The target is an HTH cro/C1-type domain-containing protein from Gammaproteobacteria: MSTTLEARGALIENIRQELAAGRLPIGDAVRRLRTEVTGLHQSQFARMCRISLRTLIHIEHGDGNPTLKSLNAVFKPFGMQMGVVSVPKVSRARSLLNDLERLEKSPPGPAAN

The starting minibinder, our first baseline, has 63 residues: GEEEGRQENLAHFARFEAQVRDWLREAEDSKAAGANPGFPMDKYIRMYRYMIRLGQGTKRRAQ

Predicted complex (target, then binder):
């Protein structure tokens, strides 16, 4: 059984992995980090991160055009920052499943690229 | 009222600060004892110290 220390680390690492994989919207990640790790209300978290409450609300809801500075400010307490990743390729297994579905339905066509 | 809400909000933030200090102590003690090999203890020690610094700055601004 992992300790509370290890369980907390796994929570943060899982959120990071989901973000890097493109499976977790940024706003949802910020809300989860705020609520599940810190337990802070939005006004408290925004103040701690030195951003406005409005900015944090927009970030968590996926609204507006937040600056890189504000996004980095909310991730830095958790050892994270905004970065660039390559567009993910379809996994080999998923690619094979897509090919099989096309063969079952109709003539090949959409995978010309 | 508003004053009671402000006092509860401050108490809630103080509980967060105490929690992070406990996490830091736990991580420092585990590192010193050599517990949890393979766990990136230094990463979390740095993270918790940063959270504490942020919280301290929030207090100064509230004065």
């Amino acid at each position: 059984m992992s300790t509370t220390l290890e369980a907390r680390g796994a929570l943060i690492e899982n959120i990071r992995q989901e973000l890097a994989a493109g499976r977790l919207p940024i706003g949802d990640a910020v809300r989860r980090l705020r609520t599940e790790v810190t337990g802070l209300h939005q006004s408290q978290f925004a103040r701690m991160c030195r951003i406005s409450l409005r900015t944090l609300i927009h970030i968590e809801h996926g609204d507006g055009n937040p600056t890189l500075k504000s996004l980095n400010a909310v991730f830095k307490p958790f050892g994270m920052q905004m970065g660039v990743v390559s567009v993910p390729k379809v996994s080999r297994a998923r690619s094979l499943l897509n090919d099989l579905e096309r063969l079952e339905k109709s003539p090949p066509g959409p995978a010309a690229n | 009222g508003e004053e009671e809400g402000r006092q509860e909000n401050l108490a809630h933030f103080a509980r967060f600060e105490a929690q992070v200090r406990d996490w830091l102590r736990e991580a420092e003690d585990s590192k010193a004892a050599g517990a949890n090999p393979g766990f990136p203890m230094d990463k979390y020690i740095r993270m918790y110290r940063y959270m504490i610094r942020l919280g301290q700055g929030t207090k100064r601004r509230a004065q």

Two binder helices and their connecting loop cover the site. The target offers a helical stretch including L5, R8, G9 and E13, nonpolar side chains at V37, L40, M48, P77 and F78, and polar ones at Q44, R47 and R50. All structures and outcomes here are computed predictions about the interface, not measurements.

Is F13W/M41Y predicted to strengthen, weaken or preserve binding? It weakens it, by this estimate. Binder W13 keeps target L40 and also reaches Q44 and M48, while Y41 rests on target L5 as methionine does. However, binder F39 loses target G9, and neither edit can be blamed alone.

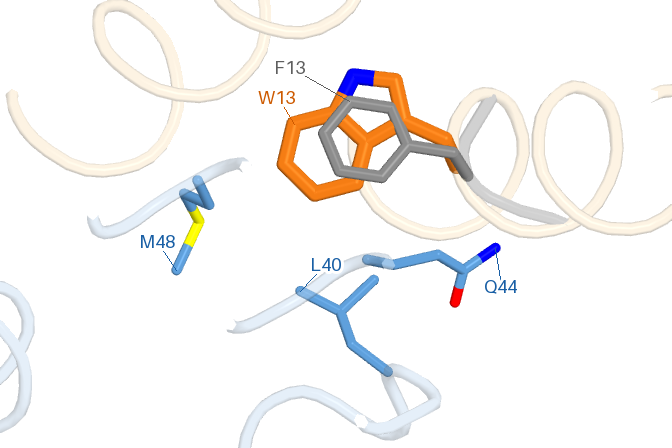
F13W beside target L40, Q44 and M48, with the old side chain gray, the new one orange and target residues blue. Only one of the repeated predictions is pictured each time, with dashes for its possible hydrogen bonds; the text counts only contacts that most of the models share.

Does K43P leave binding intact? No, it severely impairs predicted binding. Binder K43 forms a salt bridge with target E13, and the variant cannot be placed reliably. Proline removes the charge and probably disrupts the second helix too.

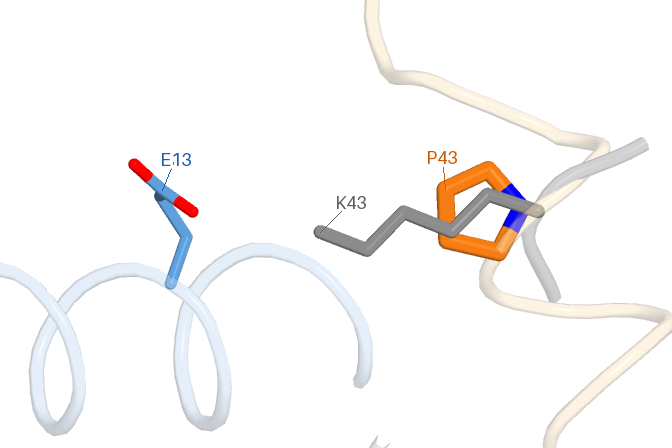
K43P laid onto the baseline pose, with target E13.

Does H12P/M41Y bind more tightly than the baseline? No, less tightly, as modelled. Binder H12 hydrogen-bonds to target Q44 and the G39 backbone, whereas proline merely rests against Q44 and may strain the first helix. Binder Y41 again meets target L5, and its share is unclear.

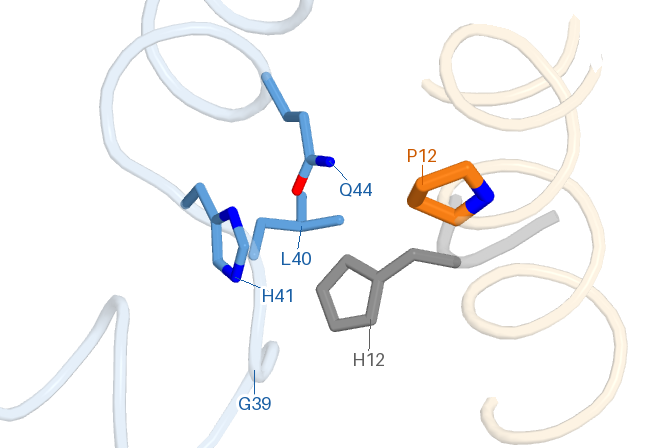
H12P with target G39, L40, H41 and Q44.

Does F13A/Q19H make the binder stick better? No, predicted binding is far worse. In the baseline, F13 lies against target L40 and Q19 only grazes target V37 and T38. The variant finds no convincing arrangement, plausibly for want of the phenyl ring, though histidine may contribute.

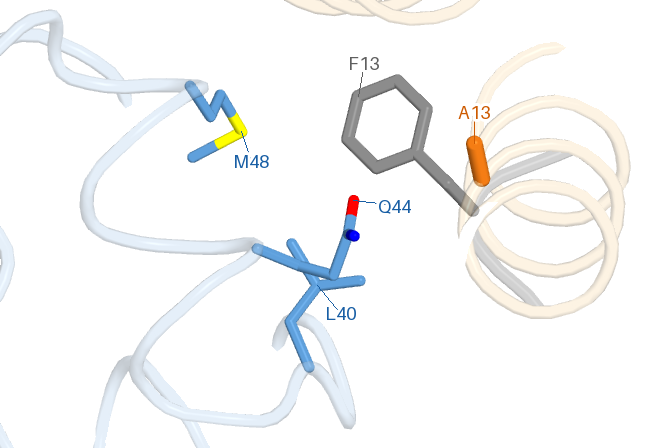
F13A with target L40, Q44 and M48.

What is your estimate for A27R/R61E: stronger, weaker or unchanged? Much weaker, by this prediction. Binder R61 sits near the like-charged target R50, so glutamate looks attractive, yet no dependable complex emerges. An arginine replacing binder A27, which just brushes target L5, might crowd that end.

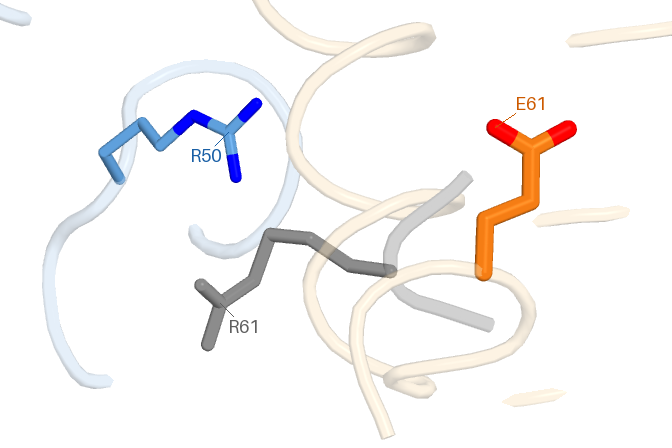
R61E laid onto the baseline pose, with target R50.

Does binding survive T58A? Yes, and it is predicted to improve. Binder T58 contacts target R47; alanine keeps that contact and adds target M48. A small, nonpolar, helix-favoring residue may settle better here, even though binder H12 loses its hold on target G39 and L40. This becomes the baseline.

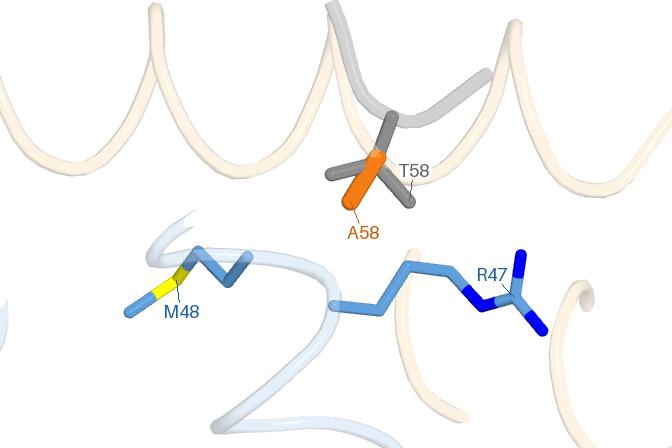
T58A with target R47 and M48.

Does A62L bind more tightly than this new baseline? No, about as tightly, in the model. Leucine turns a glancing contact with target R47 into real packing, without evident benefit, so alanine stays.

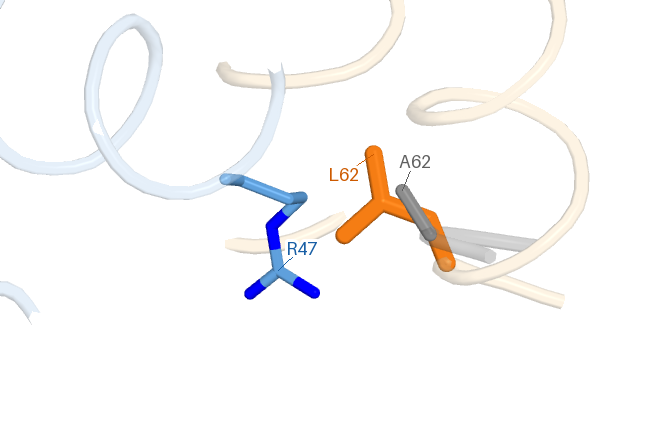
A62L with target R47.

Would you expect G5E to help the binder stick? Predicted binding stays roughly where it is. Neither glycine nor glutamate, early in the first helix, holds a steady contact with the target, and the edit is set aside.

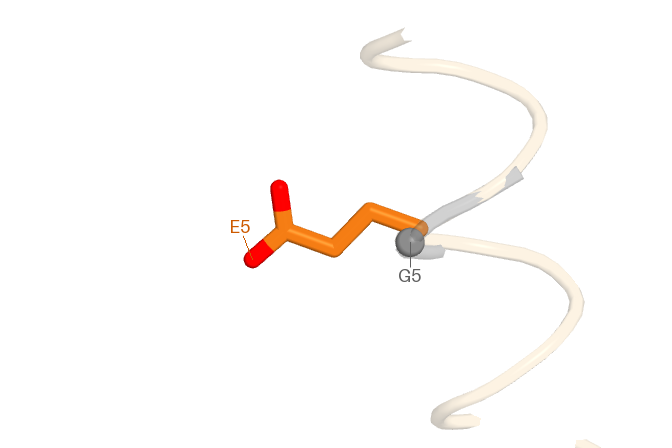
G5E, with no target residue close enough to draw.

Does H12V/M41H strengthen, weaken or preserve binding? It strengthens it, by the computed estimate. Binder V12 rests on target Q44, as H12 does in the baseline, while the binder's new H41 only skims target L5. Binder F13 loses target L40 and binder F39 loses target G9, so the contacts do not explain the gain. Both edits join the baseline.

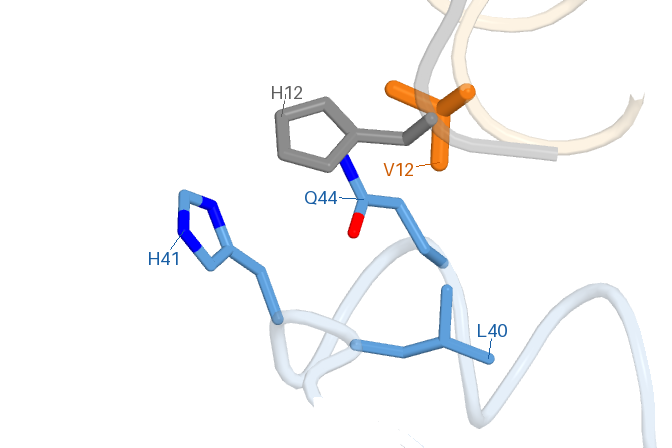
H12V with target L40, H41 and Q44.

Is binding intact after F13S? No, the prediction is that it suffers. The binder's ring now lies against target Q44 and R47, and serine, presumably too short, steadily reaches neither.

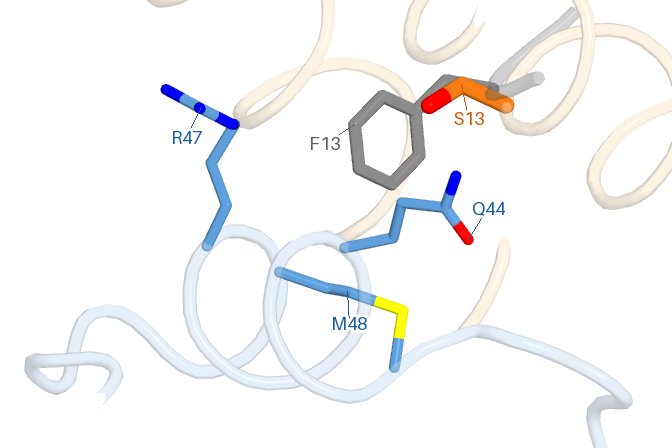
F13S with target Q44, R47 and M48.

Does E26M hold the target more tightly? No, about equally, as computed. Methionine keeps packing against target L5 but gives up glutamate's hydrogen bond to that residue's backbone and its salt bridge with target R8. Binder Y48 also loses its hydrogen bond to that arginine. Nonpolar contact may compensate, but the baseline keeps E26.

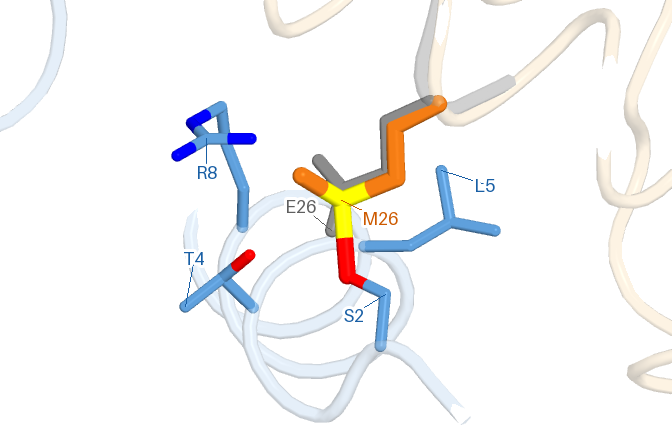
E26M with target S2, T4, L5 and R8.

In your view, does G55I/A58V improve the grip? No, predicted binding hardly moves. Binder I55 only grazes target M48, as glycine does, and V58 keeps alanine's contacts with target R47 and M48. The extra bulk seems tolerated, but neither edit is retained.

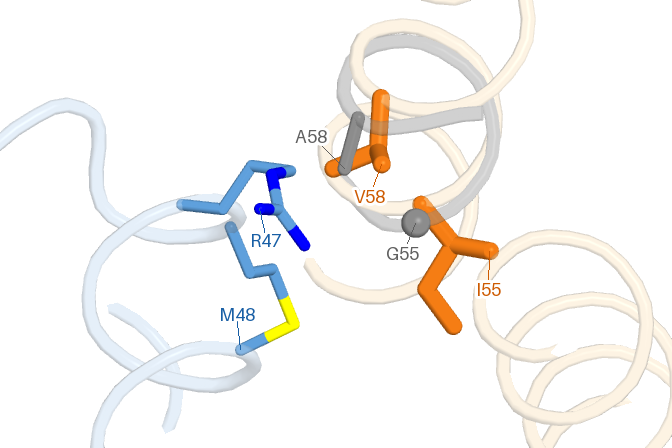
A58V and G55I with target R47 and M48.

Will W23E/F39A strengthen, weaken or preserve binding? It weakens it greatly, by this prediction. Binder W23 covers target R8 and V37, and F39, in the binder's loop, covers target L5 and E6. Without both rings no trustworthy pose appears, suggesting that at least one anchors this end.

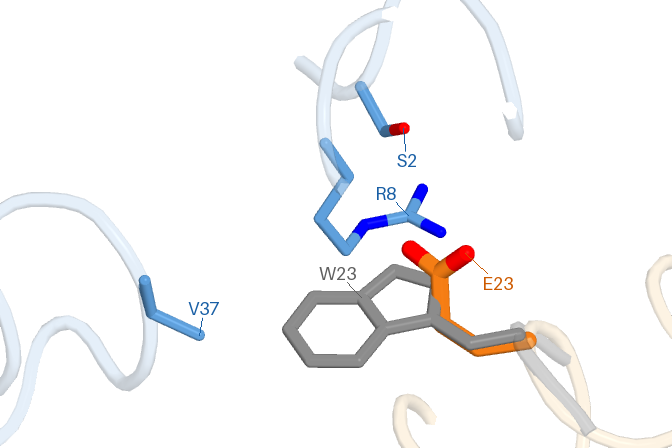
W23E laid onto the baseline pose, with target S2, R8 and V37.

Does N9V/E26R/L54I leave binding intact? No, modelled binding is badly impaired. Binder V9 meets target R47 and I54 retains target M48 and P77, but R26 loses all of glutamate's contacts. Since neutral methionine is tolerated there, repulsion from target R8 is a plausible, though unisolated, cause.

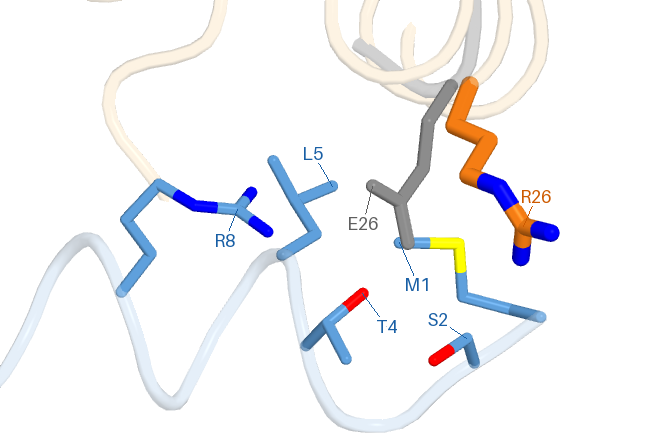
E26R with target M1, S2, T4, L5 and R8.

Is S30R/Y44D tighter than the baseline? No, it is predicted to be far looser. Binder R30 gains a salt bridge with target E6, while binder N36 loses its hydrogen bond to that residue. Aspartate at binder position 44 gives up tyrosine's packing and hydrogen bond at target G9. Glycine leaves a surface that probably suits a ring better than a short, charged group.

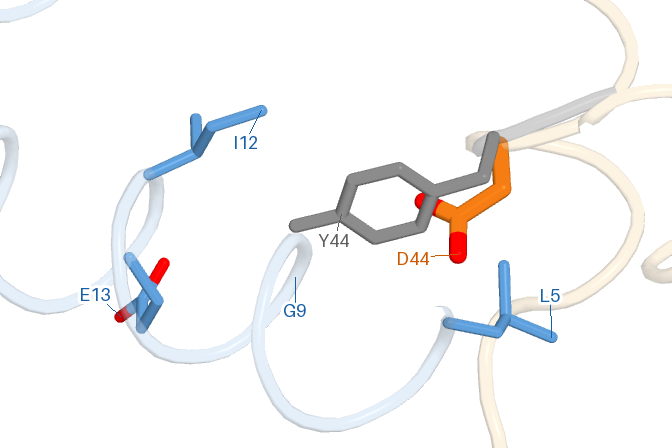
Y44D with target L5, G9, I12 and E13.

Does G5E/Y50Q/G55A make the binder stick better? Yes, predicted binding improves. Binder E5 now forms a salt bridge with target R47, Q50 keeps target K76 but releases P77, and A55 only brushes target M48. Alanine may steady the helix. G5E alone makes little difference on an earlier baseline, so the bridge cannot simply take the credit. All three edits are carried forward.

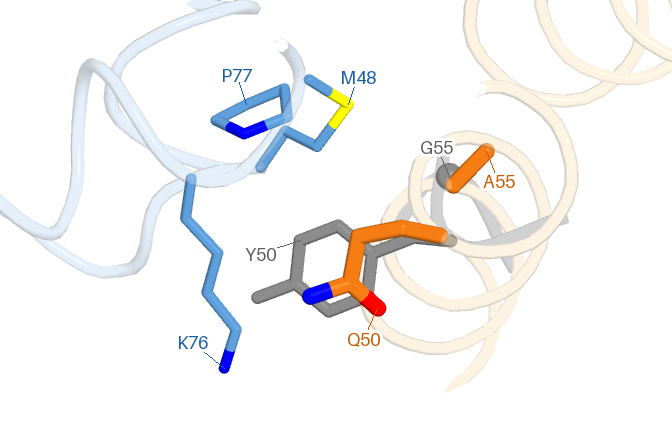
Y50Q and G55A with target M48, K76 and P77.

Does F16I/E26V/R61K strengthen, weaken or preserve binding? It weakens it sharply, by the computed estimate. Binder F16 spans target T38, L40 and M48, of which isoleucine keeps only L40. Binder V26 loses the salt bridge to target R8, and K61 lacks arginine's hydrogen bond to the target R47 backbone. Any of these losses could matter.

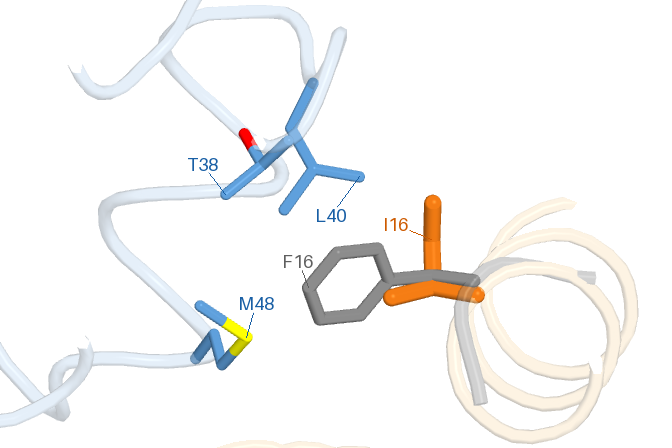
F16I with target T38, L40 and M48.

The best design carries G5E/H12V/M41H/Y50Q/G55A/T58A and has a confidently modelled interface, predicted to be far better than the start: GEEEERQENLAVFARFEAQVRDWLREAEDSKAAGANPGFPHDKYIRMYRQMIRLAQGAKRRAQ

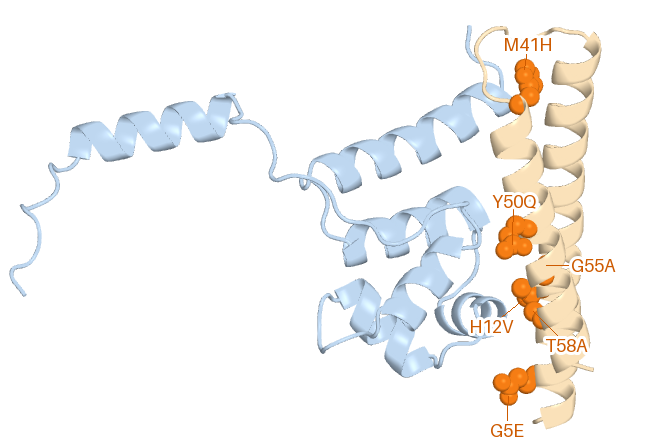
The final complex, with the target pale blue, the binder pale orange and side chains that differ from the start as orange spheres.

What, then, does this target want? The predictions favor an aromatic binder face: F13 against target Q44, R47 and M48, F16 against target T38, L40 and M48, W23 over target R8 and V37, F39 on target L5 and E6, and Y44 over target G9. Of these, only F13 is tested alone. Binder M47, M51 and L54 add nonpolar packing around target P77 and F78.

They also favor alanine over threonine at binder position 58, glutamate or methionine at 26, and lysine at 43 facing target E13. Binder V12 with H41, and E5 with Q50 and A55, are supported only as groups. Variants that put proline in a helix, strip those central rings, or reverse the charge at binder position 26 or 61 fare poorly in the predictions, though mostly alongside other edits, so those are the changes to avoid.